User: A tryptophan sits in a loop at this site on a zinc-ribbon domain containing protein from Betaproteobacteria. What does a minibinder place around it?

Target: MTISIDRSQWCRRSQRTTGHYDEDATEYEGIRCKCRLCTRSFVFTAEEQKNAYEVEKRFVWYLPKHCKECASHRESIEEPTKASRQEEGVSLNPVSC

Starting binder: SSYRIVMEVELSSGEIIKVDEIFNSMEGAIDFFIKFTEMLLRKDPGLSKSNRRRIESMLKDLKKIRKLGEDIPVEDTINGYMNIFTKQ

Predicted starting complex, target first:
Amino acid sequence: MTISIDRSQWCRRSQRTTGHYDEDATEYEGIRCKCRLCTRSFVFTAEEQKNAYEVEKRFVWYLPKHCKECASHRESIEEPTKASRQEEGVSLNPVSC
Amino acid sequence: SSYRIVMEVELSSGEIIKVDEIFNSMEGAIDFFIKFTEMLLRKDPGLSKSNRRRIESMLKDLKKIRKLGEDIPVEDTINGYMNIFTKQ
């Protein structure tokens, strides 16, 4: 089953770039990522990419920083302890287009 | 805000380049990544043809993003770009 790229559904800023895909690409492919908390490899799937870039309008360079398991735990933990910790470097807050 | 970028990049030779840089703007961080990527393309002869092409395409896109100014989600850009260099 193929997951088609519909660039007309990307946010306006994404349409001015290409992200991980060249201009000729027609299908999303899974992107291997490394979880920043547990360090395991995981795949940002084609289906997840289509939802992120076309429905949620995330910038086309967006990639998740954590696997699903750690994201669930980190979101819960992060909310109660957010005031006690400051992250530096690349911002962890997603920015919509 | 200040931003700290920490990463290790392993060249095809096995050499590890460590990056630990602090920037006062995300635009400054993008400029760093452009220069860093240009240096890697010049100095890492062991890149496969496919990896080199992929990195060149992403460098081109990074330059487009830089020209679009401050309206671009710079944090997503840098995080996505760093994935190329993250040990899998």
């Amino acid at each position: 089953m193929t997951i088609s790229i519909d660039r007309s559904q990307w946010c306006r800023r994404s349409q001015r770039t290409t992200g991980h895909y060249d201009e000729d690409a027609t299908e999303y492919e899974g992107i291997r990522c490394k979880c920043r908390l547990c360090t395991r490899s995981f795949v940002f799937t084609a289906e997840e990419q289509k939802n992120a870039y076309e429905v949620e309008k995330r910038f086309v360079w967006y990639l998740p920083k954590h696997c699903k398991e750690c994201a669930s735990h980190r979101e819960s933990i992060e909310e109660p302890t957010k005031a006690s910790r400051q992250e530096e470097g690349v911002s962890l807050n997603p920015v919509s287009c | 805000s200040s931003y700290r970028i920490v990463m290790e990049v392993e060249l095809s030779s096995g050499e590890i380049i460590k990056v630990d840089e602090i920037f006062n703007s995300m635009e400054g961080a993008i400029d760093f990544f452009i220069k860093f990527t240009e240096m890697l393309l010049r100095k890492d002869p062991g890149l496969s043809k496919s990896n080199r092409r992929r990195i060149e395409s992403m460098l081109k896109d990074l330059k487009k993003i830089r020209k679009l100014g401050e309206d671009i989600p710079v944090e997503d850009t840098i995080n996505g770009y760093m994935n190329i260099f993250t040990k899998q």

Expert: The binder's second helix sets Met58, Asp61 and Ile65 against target Trp61, while its third helix meets target Tyr62 and Leu63. All structures and binding outcomes here are computed rather than measured.

User: What do the binder mutations Tyr81Arg and Lys87Ile do?

Expert: Predicted affinity falls. The binder sits differently, losing Tyr81's faint contact with target Trp61 and Lys87's backbone hydrogen bond to target Lys34. Neither replacement finds a lasting partner.

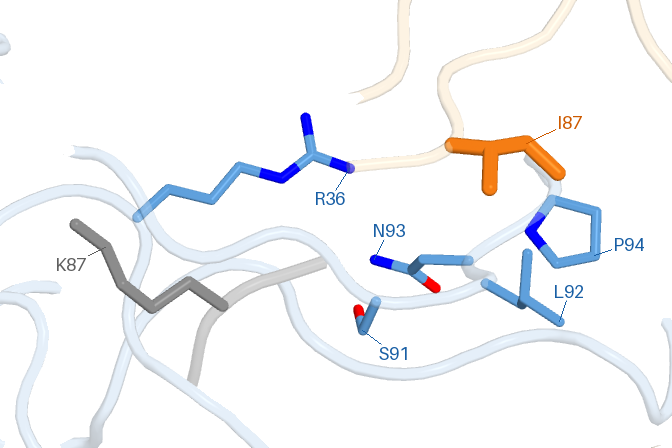
Lys87Ile near target Arg36 and Leu92, with the old binder overlaid on the new pose, the old side chain gray, the new orange and target residues blue. Throughout, dashed lines are the polar contacts of just the one model drawn; the text counts only contacts that most of the models share.

User: And Asp61Met with Asp76Leu?

Expert: This pair is predicted to bind far worse. Asp61 originally hydrogen-bonds to target Thr18, Gly19 and Trp61, and Asp76 rests against target Tyr62. Methionine probably cannot sustain that network, but the variant has no reliable placement to inspect.

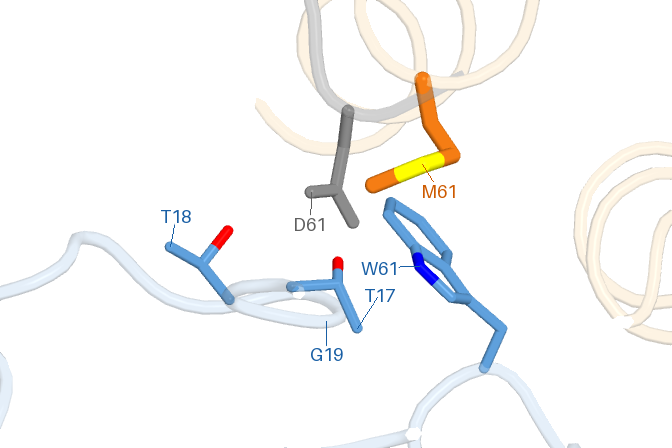
Asp61Met with target Thr17, Thr18, Gly19 and Trp61.

User: What about Asp71Glu, Thr77Asp, Met82Trp and Lys87Arg?

Expert: Together they are predicted to diminish binding. Arg87 hydrogen-bonds to the target backbone at Arg32 and Cys33, but brings its positive charge near that of Arg32. The binder shifts, and its Asn79 loses a hydrogen bond to target Leu63. Either could contribute.

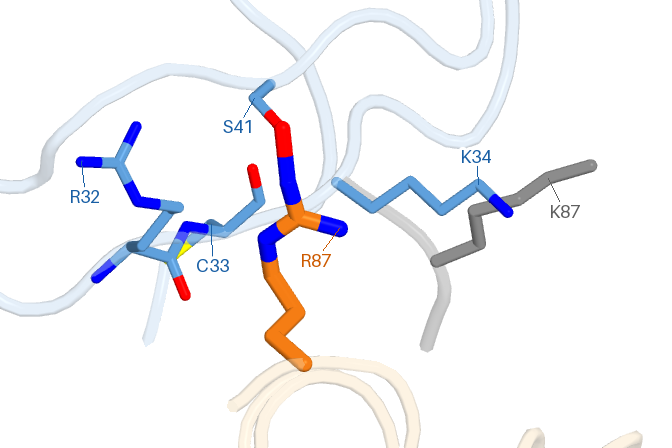
Lys87Arg near target Arg32, Cys33 and Lys34, with the old binder overlaid on the new pose.

User: How does Ile65Tyr fare?

Expert: Predicted affinity holds about level. Isoleucine lies against target Trp61, whereas tyrosine reaches target Arg13, Thr17 and Phe59, hydrogen-bonding to the Arg13 backbone. The trade appears even, and it is not kept.

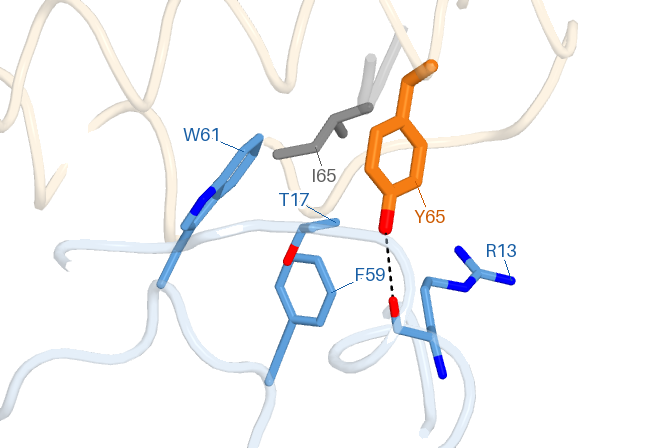
Ile65Tyr with target Arg13, Thr17, Phe59 and Trp61.

User: What happens with Asp61Val?

Expert: Predicted affinity falls. Valine's side chain cannot hydrogen-bond and only grazes target Thr17 and Trp61, suggesting that this spot needs aspartate's polar contacts.

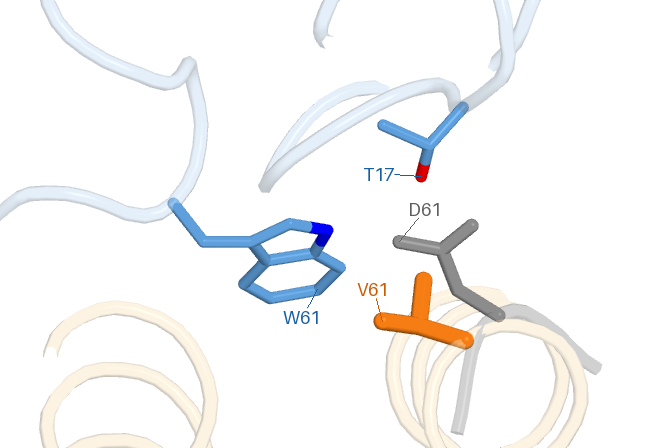
Asp61Val near target Thr17 and Trp61, with the old binder overlaid on the new pose.

User: And Tyr3Phe?

Expert: Predicted binding is essentially unchanged. This strand position loses contact with target Gly89, while the shifted binder gains salt bridges to target Arg16 and Arg58, perhaps compensating.

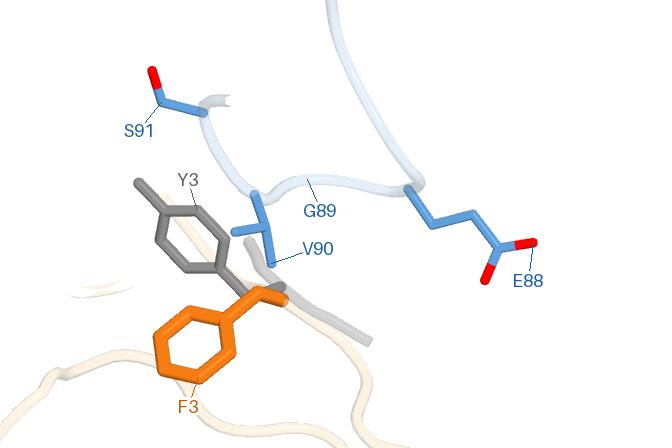
Tyr3Phe with target Glu88, Gly89, Val90 and Ser91.

User: What does Asp61Glu do?

Expert: It is predicted to bind worse. Glutamate hydrogen-bonds to target Thr17 instead of Thr18, Gly19 and Trp61. The charge is the same, so the extra methylene probably puts the carboxylate out of register with this loop.

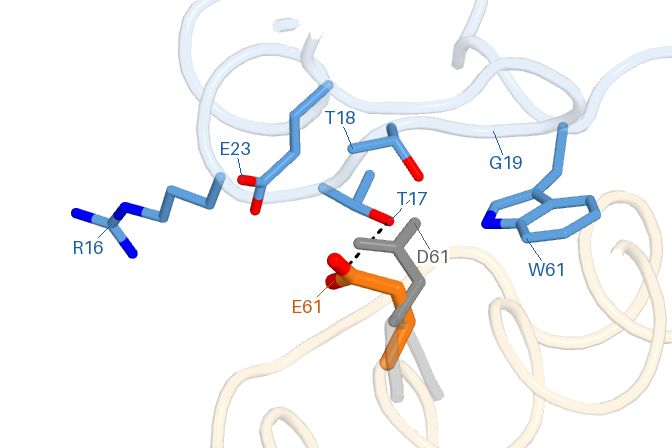
Asp61Glu with target Thr17, Thr18, Gly19 and Trp61.

User: How about Asp61Pro with Asp76Glu?

Expert: Predicted affinity falls. Glu76 preserves the contact with target Tyr62, but proline, resting against target Arg16 and Thr17, makes none of aspartate's hydrogen bonds. The starting design remains the current lead.

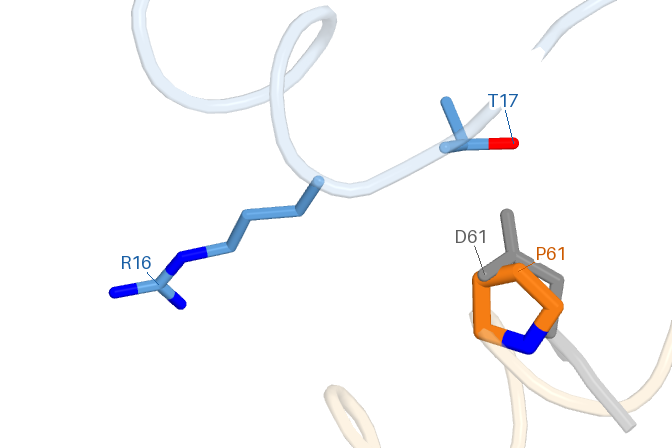
Asp61Pro near target Arg16 and Thr17, with the old binder overlaid on the new pose.

User: What comes of Asp71Asn with Gly80Ala?

Expert: Predicted affinity rises, making this the current lead. Local contacts hardly explain it: position 71 keeps its backbone hydrogen bond to target Arg13, and position 80 still only brushes target His20, Trp61 and Leu63. The binder shifts, bringing its Arg53 to target Asp22 and its Arg54 to target His20. Alanine may steady the third helix, though this round isolates neither mutation.

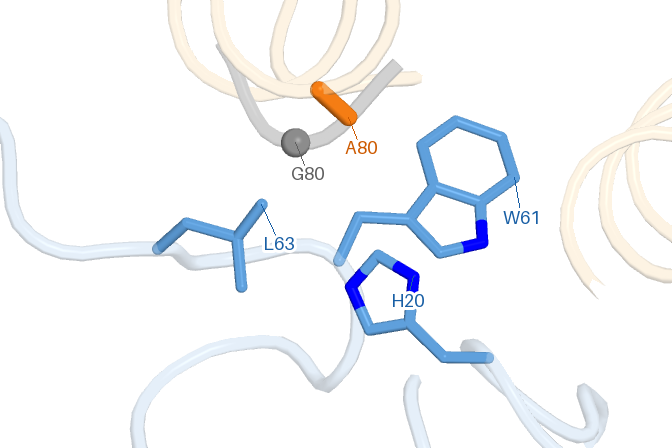
Gly80Ala with target His20, Trp61 and Leu63.

User: And Leu62Pro with Asn83His?

Expert: Predicted affinity falls steeply. In the current lead, Leu62 touches target Trp61 and Asn83 hydrogen-bonds to the backbone of target Arg32. Proline may disrupt the second helix and histidine may break that bond, but the variant's placement is uncertain.

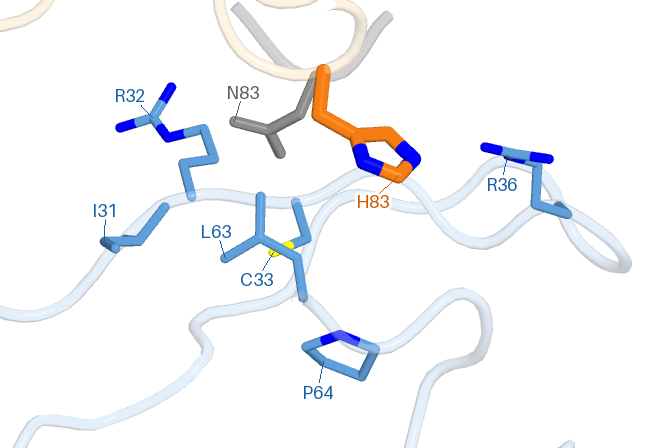
Asn83His near target Arg32 and Leu63, with the variant overlaid on the earlier pose.

User: What about Ser57Asn?

Expert: It is predicted to boost binding and joins the current lead. Serine hydrogen-bonds to target Thr18 and the backbone of Gly19 and Tyr21, whereas asparagine bonds to target Asp22. The longer amide may suit that carboxylate, although the contacts alone do not clearly explain the gain.

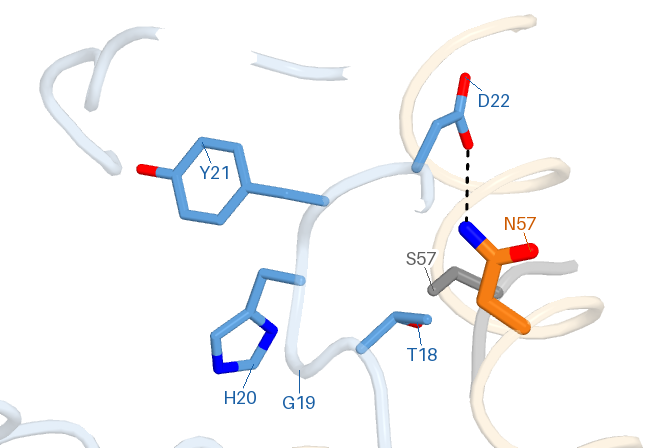
Ser57Asn with target Thr18, Gly19, Tyr21 and Asp22.

User: How do Ile65Val, Leu68Arg, Ile72Val and Ala80Glu fare?

Expert: Predicted affinity barely moves, so none is kept. Val65 loses hold of target Thr17 and Trp61, while Val72 stays against that tryptophan. Glu80 hydrogen-bonds to target His20, and Arg68 to the backbone of target Arg16, though near its like charge. Gains and losses may cancel.

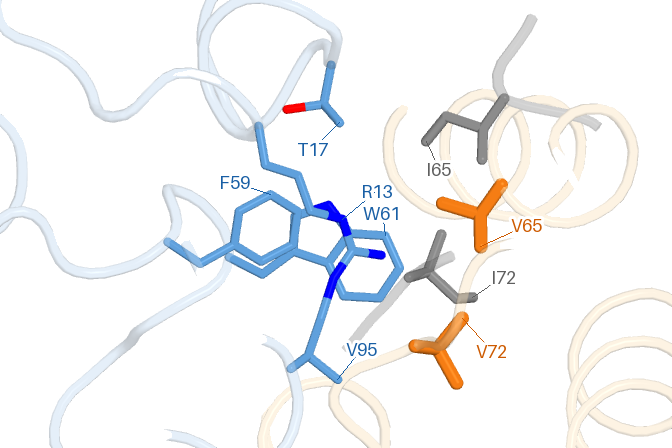
Ile72Val and Ile65Val with target Thr17, Phe59 and Trp61.

User: And Ile65Tyr, Glu70Asn, Asn71Glu and Tyr81Leu?

Expert: This combination is predicted to bind better and becomes the current lead. Tyr65 leaves target Trp61 to lie against Arg13 and Phe59, hydrogen-bonding to target Thr17 and the Arg13 backbone. Asn70 gives up a salt bridge to target Arg16, Glu71 only skims target Arg13, and Leu81 has no stable partner. As the binder shifts, its Asn57 gains contacts with target Thr18, Gly19 and Trp61. Ile65Tyr alone is neutral in the starting design, so credit belongs to the set.

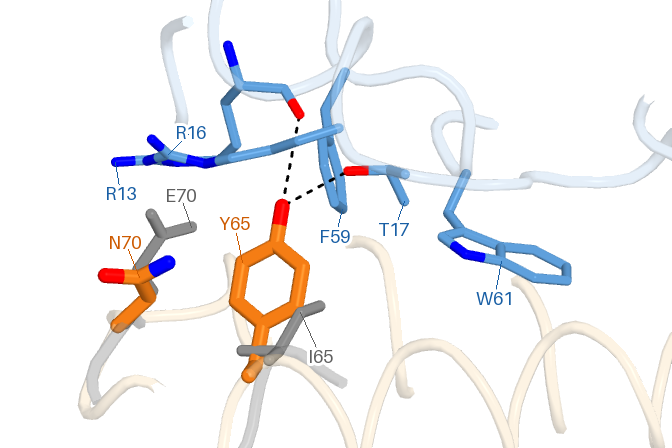
Ile65Tyr and Glu70Asn with target Arg13, Arg16, Thr17 and Phe59.

User: What does Asp76Ala do?

Expert: It is predicted to diminish binding. Aspartate nestles against target Phe59, Trp61 and Tyr62, which alanine scarcely reaches. A methyl group seems too small to cover this aromatic patch.

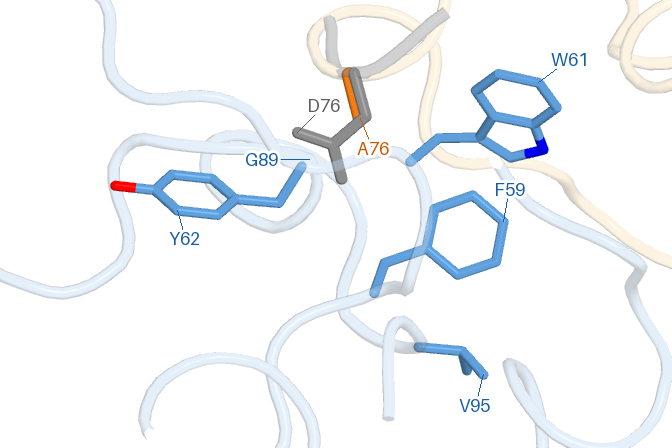
Asp76Ala with target Phe59, Trp61 and Tyr62.

User: How about Asn57Thr with Glu71Asp?

Expert: Predicted affinity falls sharply. Threonine still touches target Thr18 but loses Trp61 and the hydrogen bonds to target Gly19 and Asp22. Asp71 gains a salt bridge to target Arg13, so position 57 is the likelier cause, though it is not isolated.

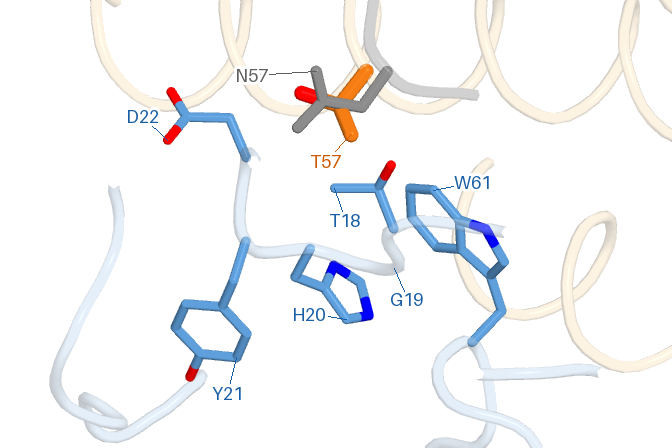
Asn57Thr with target Thr18, Gly19, Asp22 and Trp61.

User: And Arg54Tyr with Ile78Ala?

Expert: The variant is predicted to bind much worse. Arg54 in the current lead hydrogen-bonds to target His20, while Ile78 has no persistent target contact and might support the binder's fold. Without a trustworthy modelled complex, the cause stays open.

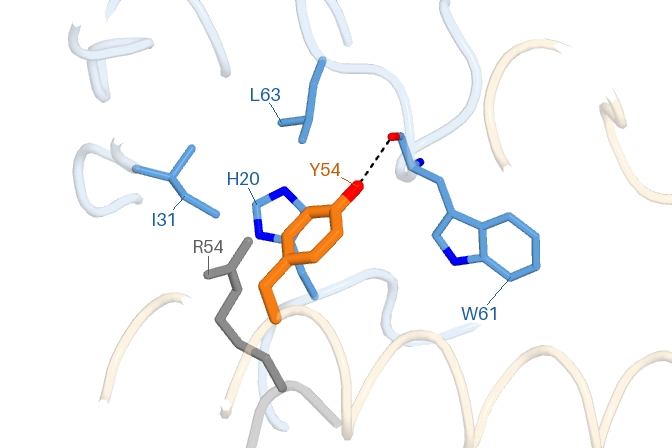
Arg54Tyr with target His20, Ile31, Trp61 and Leu63.

User: Which design is best overall?

Expert: The current lead, carrying Ser57Asn, Ile65Tyr, Glu70Asn, Asp71Glu, Gly80Ala and Tyr81Leu. It is predicted to bind far better than the start, with a confidently modelled interface.

Final binder: SSYRIVMEVELSSGEIIKVDEIFNSMEGAIDFFIKFTEMLLRKDPGLSKSNRRRIENMLKDLKKYRKLGNEIPVEDTINALMNIFTKQ

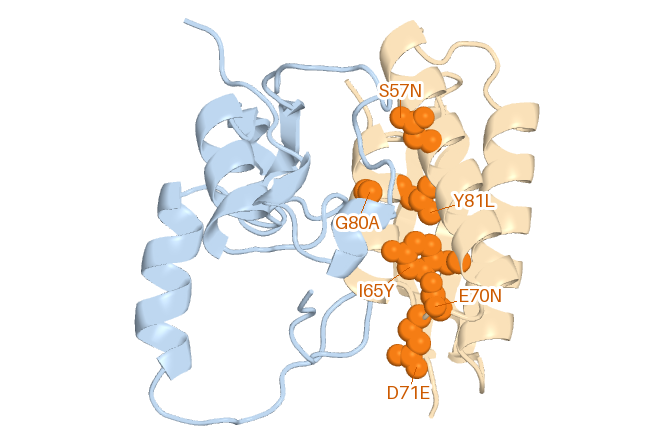
The whole final complex, with the target pale blue, the binder pale orange and side chains that differ from the start as orange spheres.

User: What does this target want from a binder?

Expert: The predictions favor precisely sized polar side chains facing the target loop from Thr17 to Asp22: aspartate at binder position 61 and asparagine at 57. Nearby, binder Arg53 pairs with target Asp22, and binder Arg54 with target His20.

They also favor covering the target's aromatic patch of Phe59, Trp61 and Tyr62, with more than alanine at binder position 76. Binder Met58, Tyr65 and Ala80 share that surface, though the last two are favored only within combinations. Farther along, the amides of binder Asn79 and Asn83 hydrogen-bond to target Arg36 and the Arg32 backbone.

The predictions argue against lengthening binder Asp61, making it nonpolar, or trimming Asp76. More tentatively, since these mutations come with others, they disfavor proline in the binder's second helix, threonine at 57, tyrosine at 54 and added positive charge beside target Arg32.